Designing a minibinder for an FMN-binding domain protein

The target was an FMN-binding domain protein from Methylovorus.

Target sequence: MSSNRLPLALFGVCLVASQSSYAEVFFTAETVQKALYPHASRFEAKNLSLTPEQIKKIEDSSPTSTPIPTHLFEVFEGDRHVGYLVIDKVLGRHEFITYAVALNLAGEVQGIEVMEYLESYGQQIRNEKWRAQFTGKKKTDAIKLNGDIQNIAGATLSCKHITEGIRRMLMLYDVAIRKT

Starting minibinder: MEMTYAEMIAEFERQKAEFERLAAESPRGTEIARARHAYLNRAFDRGEYEDDPEELREALAYRRELLRELRQ

All structures and outcomes here were computed by a prediction model rather than measured, and real binding may differ.

1. The first candidate, E31R+R42Q+E55R, was predicted to bind far worse than the starting sequence, which remained the working design. In the binder's second helix, E31 had rested against target F96, while R42 had formed a salt bridge with target E59 and a hydrogen bond to the T64 backbone. In the third helix, E55 had paired with target K160. The candidate could not be placed reliably. Breaking these charge pairs was a plausible cause, though no single substitution could be blamed.

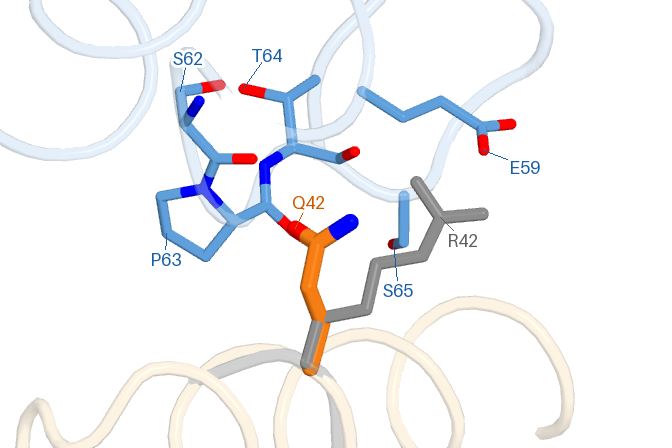
R42Q overlaid on the earlier pose near target E59, P63 and T64, with the old side chain gray, the new one orange and target residues blue. Here and below, any dashes link polar atoms that lie close in one sampled model; the discussion ignores those that don't recur across predictions.

2. E48V, in the loop after the second helix, had a negative predicted effect and was dropped. The glutamate had touched target P63 and lain near the like-charged E164. Valine removed that possible repulsion but made no lasting contact. New contacts from binder Y62 to target L157 and binder E69 to target H94 evidently did not compensate.

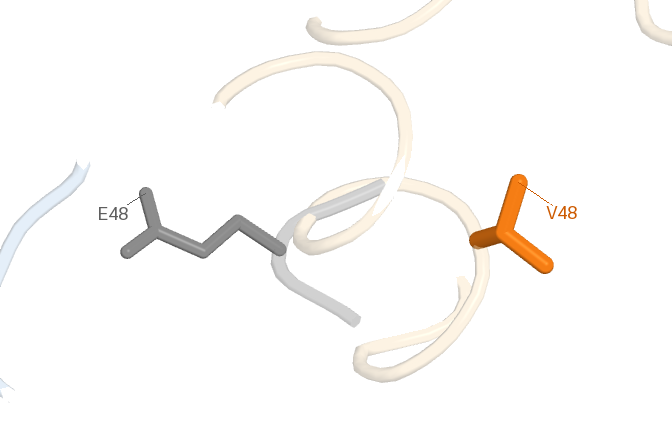
E48V, with the old binder overlaid on the new pose and no target residue near enough to draw.

3. With R46K, in the second helix, predicted binding was essentially unchanged, and arginine stayed. It had hydrogen-bonded to the backbone of target D60 and lain against S62 and P63, near the positive R167. Lysine kept those contacts and also reached the E59 backbone. Either long side chain could apparently donate hydrogen bonds to the carbonyls there.

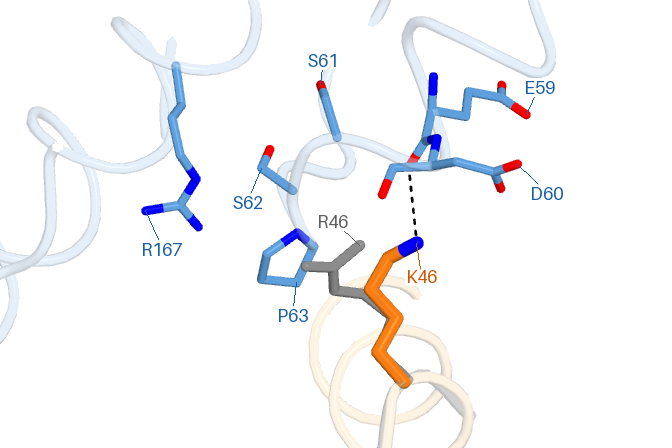
R46K beside target E59, D60, S62, P63 and R167.

4. I32N+A35G+R36K, all in the second helix, was predicted to bind worse and was set aside. Binder I32 had covered target L91, H94, E95 and F96, whereas asparagine only hydrogen-bonded to the H94 backbone. Glycine kept alanine's backbone bond to target S65 but lost its contact with L91 and F96. Lysine retained arginine's contacts with L91 and H94 and bonded to the R93 backbone. Reduced nonpolar contact, or glycine's tendency to loosen helices, may have been responsible.

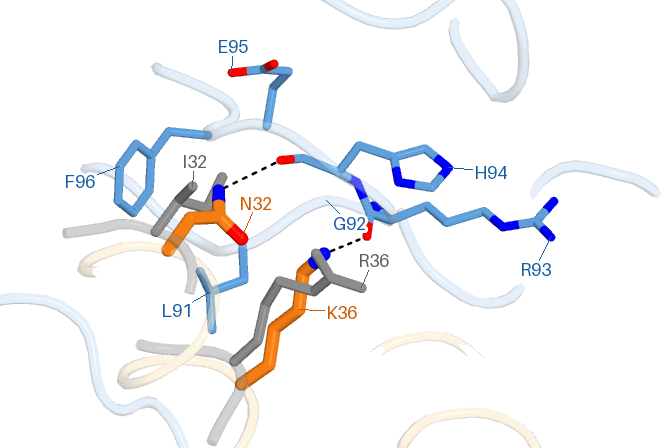
I32N and R36K beside target L91, R93, H94, E95 and F96.

5. For I32A, the predicted effect was positive, and this candidate became the working design. Alanine still touched target E95 and F96 but no longer reached L91 or H94. Binder Y62 gained contact with target L157, while binder Y39 lost its contact with L91 and its hydrogen bond to H161. The contacts alone did not explain the gain; perhaps a small, helix-favoring residue let the helix settle more comfortably.

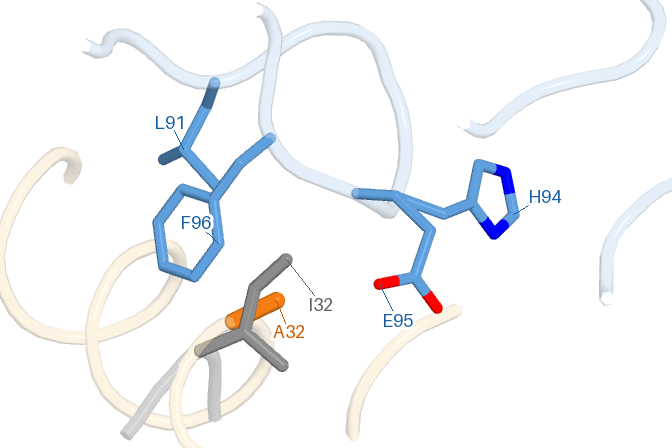
I32A beside target L91, H94, E95 and F96.

6. R36W was predicted to bind much worse and was not kept. Binder R36 had lain along target L91 and H94, and with tryptophan the model found no dependable arrangement of the complex. A rigid ring may have been a poor stand-in for a flexible, charged chain in this particular sequence.

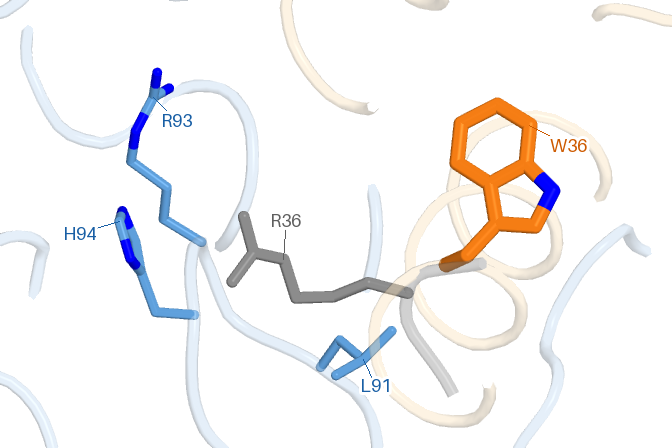
R36W overlaid on the earlier pose near target L91, R93 and H94.

7. R46Q+E55Y+Y62R was predicted to bind better and became the working design. Q46 hydrogen-bonded to the backbone of target E59 and S62 instead of D60, kept touching P63, and removed a positive charge near R167. In the third helix, Y55 replaced the salt bridge to target K160 with contact against that lysine, whose long hydrocarbon stem can suit an aromatic ring. R62 kept tyrosine's contact with target L157 but gave up those with R93. Less repulsion and more nonpolar contact might both have helped, but the credit belonged to the group.

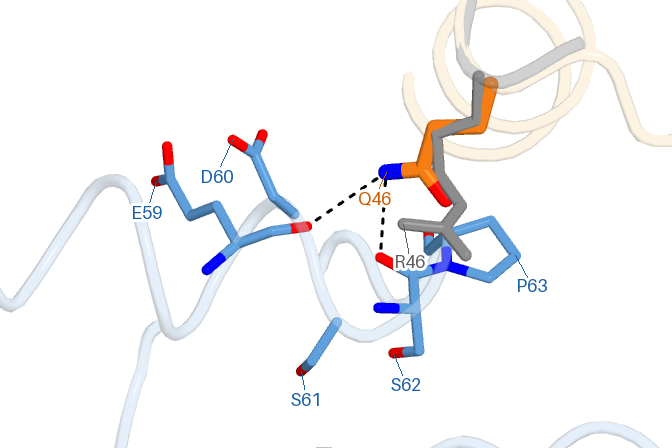
R46Q beside target E59, D60, S62 and P63.

8. R36W, now tried on the updated working design, had a strongly negative predicted effect and was discarded. Here binder R36 had hydrogen-bonded to the backbone of target R93 as well as touching L91 and H94. The tryptophan version again had no trustworthy placement, so the changes at binder positions 46, 55 and 62 had not made it acceptable.

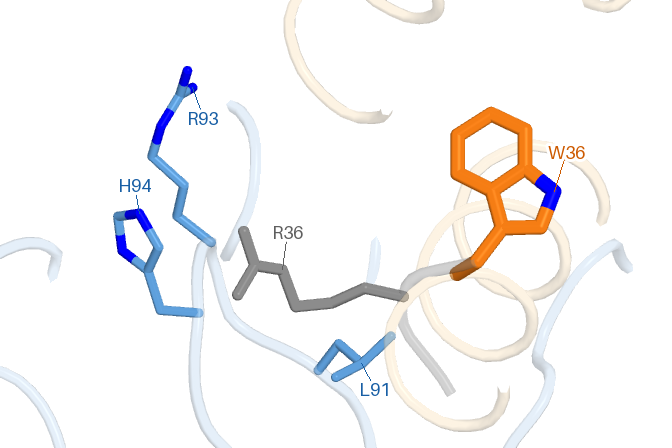
R36W superimposed on the preceding design's pose beside target L91, R93 and H94.

9. I9V+E31N+R36W was predicted to bind about as well as the working design, which was retained. Position 9, in the first helix, made no lasting target contact with either residue, and N31 touched target F96 as glutamate had. This time W36 found a place against target L91, L157 and H161, leaving H94 and hydrogen-bonding to the backbone of G92 and R93. Tryptophan could therefore fit, although the contacts did not reveal how the accompanying substitutions allowed it.

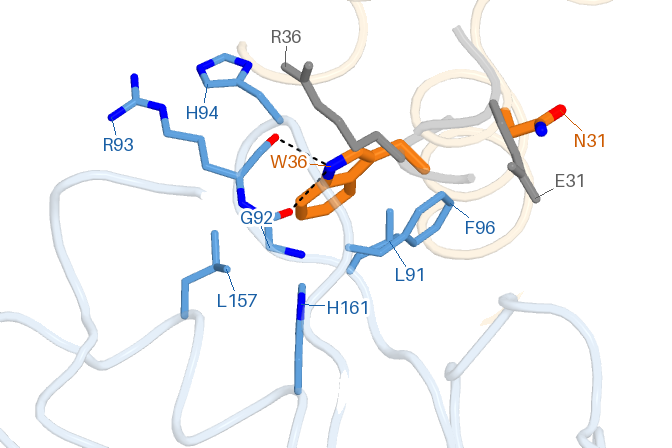
R36W and E31N among target L91, G92, R93, F96, L157 and H161.

10. The predicted effect of A43V, in the second helix, was strongly negative, so alanine stayed. It had only grazed target P63, and valine made firmer contact. Binder Y39 regained a hydrogen bond to target H161 but lost contact with T64. The branched side chain may have crowded the proline or strained the helix; added contact was no guarantee of a better design.

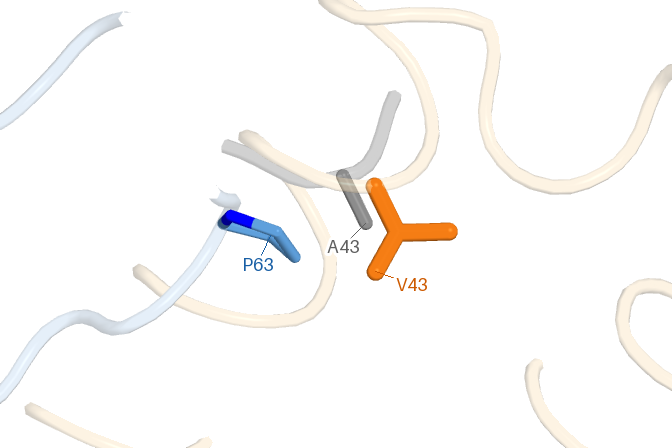
A43V beside target P63.

11. Y5R+E13R+R36W was predicted to bind far worse and was abandoned. Binder Y5 and E13 lay in the first helix without lasting target contacts, whereas R36 had engaged target L91, H94 and the R93 backbone. No reliable complex emerged. Since R36W alone had done the same, the result said little about the new arginines.

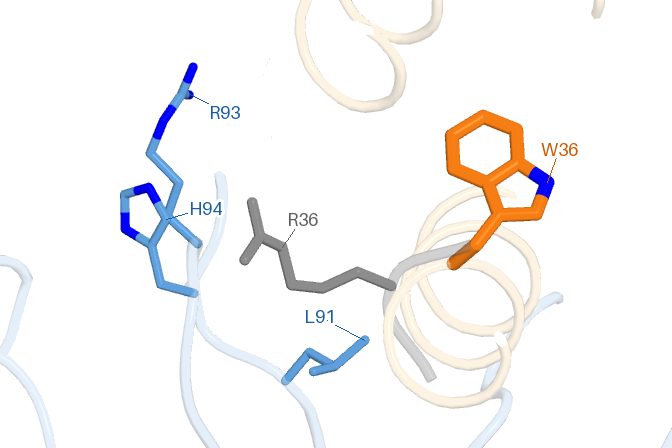
R36W laid over the earlier pose next to target L91, R93 and H94.

12. E31D+E48Q+R62K also left the working design in place, as it was predicted to bind much worse. D31 still touched target F96, and Q48 touched P63 while removing the negative charge near E164. However, K62 hardly reached target L157, and binder R36 and A32 lost contact with target H94 and E95, respectively. Shorter side chains may have loosened the fit, but these chemically conservative substitutions could not be judged separately.

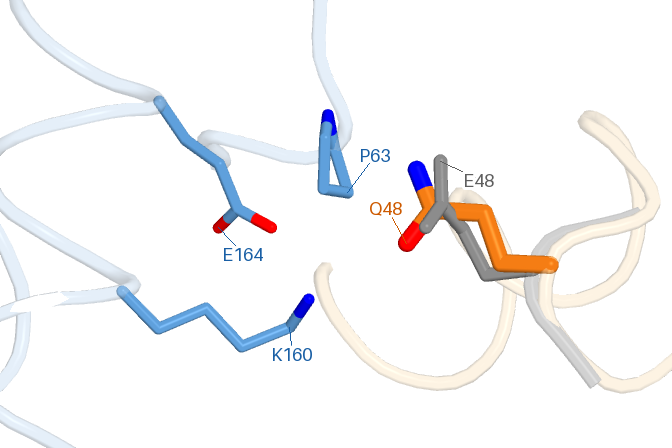
E48Q near target P63, K160 and E164.

13. R42A had a large negative predicted effect and was rejected. Alanine could supply neither arginine's salt bridge to target E59 nor its hydrogen bond to the T64 backbone, and it was much shorter than the chain that had lain against P63. The model could not settle on a binding position. Because this substitution stood alone, it suggested that binder R42 was an anchor.

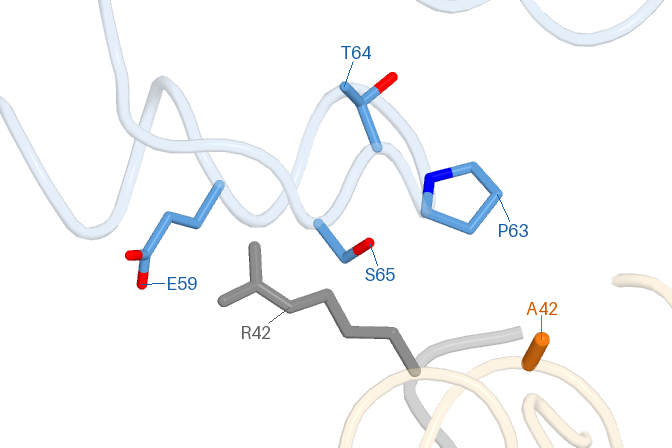
R42A overlaid on the earlier pose near target E59, P63, T64 and S65.

14. With R62M, the binder was predicted to bind far worse, and arginine was kept. Methionine touched target L157 just as arginine had, an apparently suitable pairing of nonpolar side chains. Elsewhere, binder A32 lost contact with target E95 and binder A35 with F96, while binder R36 gained contact with target R93. This hinted at a subtle repositioning of the second helix, though the local contacts did not explain so large a drop.

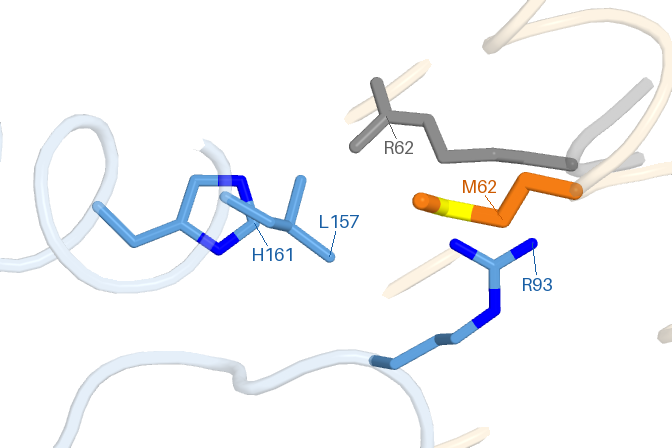
R62M near target R93, L157 and H161.

15. A35W+Y39T+R42Q, all in the second helix, had a strongly negative predicted effect and was not carried forward. The binder shifted on the target. W35 met target T66 and P67 instead of L91 and F96. T39 touched only L91, losing tyrosine's contacts with P63, T64 and H161 and its hydrogen bond to E164. Q42 bonded to target S65 but lacked the E59 salt bridge. A new bridge from binder R36 to target E95 apparently could not make up for disrupting the center of the interface.

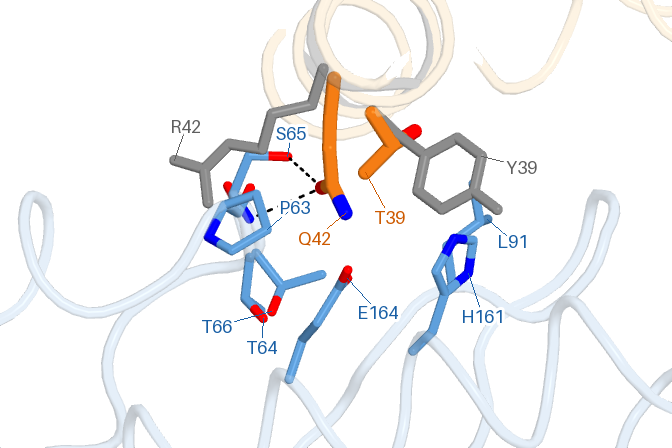
R42Q and Y39T, with the old binder overlaid on the new pose, near target P63, T64, S65, L91, H161 and E164.

16. For E13R, the predicted effect was neutral, and the working design stood. Neither residue at this first-helix position held a contact with the target, which probably explained why a charge reversal was tolerated. Binder A32 lost its contact with target E95, suggesting that this contact was dispensable.

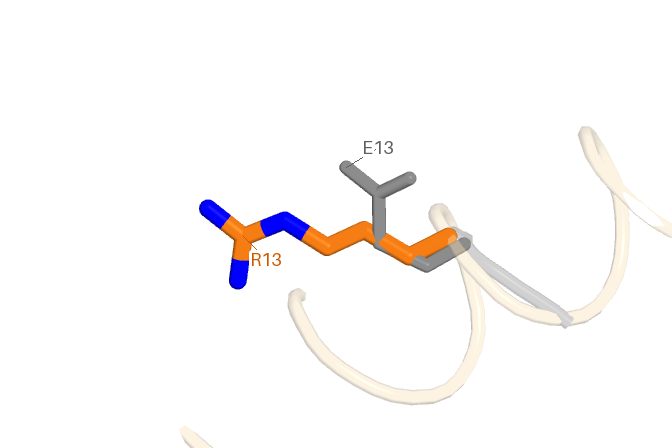
E13R, with no target residue close enough to be shown.

17. A43K+Y55E+R62Y was predicted to bind much worse and was dropped. K43 pressed against target P63 and formed a salt bridge with E164, but also approached the positive K160. E55 restored the bridge to K160, and Y62 regained its contacts with target R93 while still touching L157. Binder Y39 lost contact with target T64, as it had with A43V. Enlarging position 43 was again a suspect, although the reversions could also have contributed.

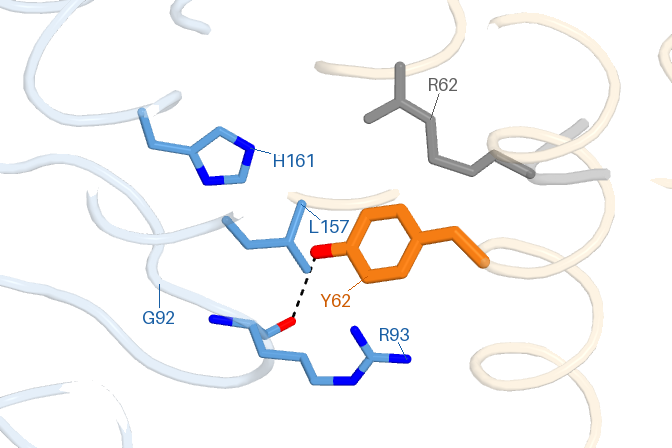
R62Y near target G92, R93, L157 and H161.

18. The predicted effect of A32I+Q46R+Y55E was negative, and the working design was kept. These reversions left R62 as the only difference from the starting sequence. I32 again covered target L91 and H94, R46 returned to the D60 backbone near the like-charged R167, and E55 paired with K160. The result supported A32, Q46 and Y55 as a set and agreed with the earlier gain from I32A alone.

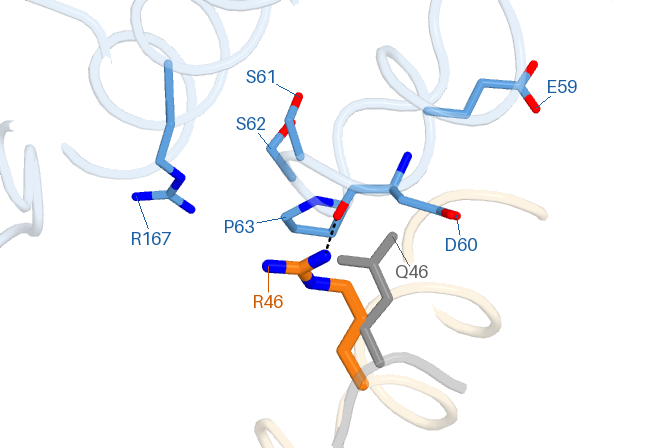
Q46R beside target E59, D60, S62, P63 and R167.

The best design was candidate 7, carrying I32A+R46Q+E55Y+Y62R. It had a confidently modelled interface and was predicted to bind better than the starting sequence.

Final sequence: MEMTYAEMIAEFERQKAEFERLAAESPRGTEAARARHAYLNRAFDQGEYEDDPEYLREALARRRELLRELRQ

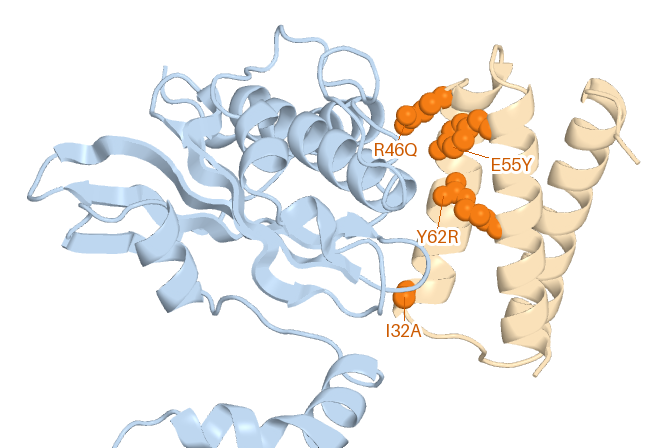
The final complex, with the target pale blue, the binder pale orange and side chains that differ from the start as orange spheres.

The predictions favored a binder whose second helix carried most of the interface. At target E59 and the loop around P63, they favored arginine at binder position 42, supplying both a salt bridge and a backbone hydrogen bond, and a hydrogen-bond donor such as glutamine at 46. Binder Y39 spanned target P63, H161 and E164, though it was never changed alone. Alanine was favored at 32, by target F96, and at 43, by P63. It also remained at 35, where glycine and tryptophan appeared only in candidates predicted to bind worse. At 36, against target L91 and H94, arginine was the dependable choice, and tryptophan was tolerated in just one combination.

In the third helix, the predictions favored Y55 against target K160 and R62 against L157, both gained alongside Q46. Binder E65, paired with target R93 and H94, was never varied. The changes to avoid were removing R42, enlarging A43, and placing methionine at 62, valine at 48 or a lone tryptophan at 36. Extra contacts and salt bridges did not reliably improve predicted binding, and the models seemed to prefer long, polar anchors with small residues between them.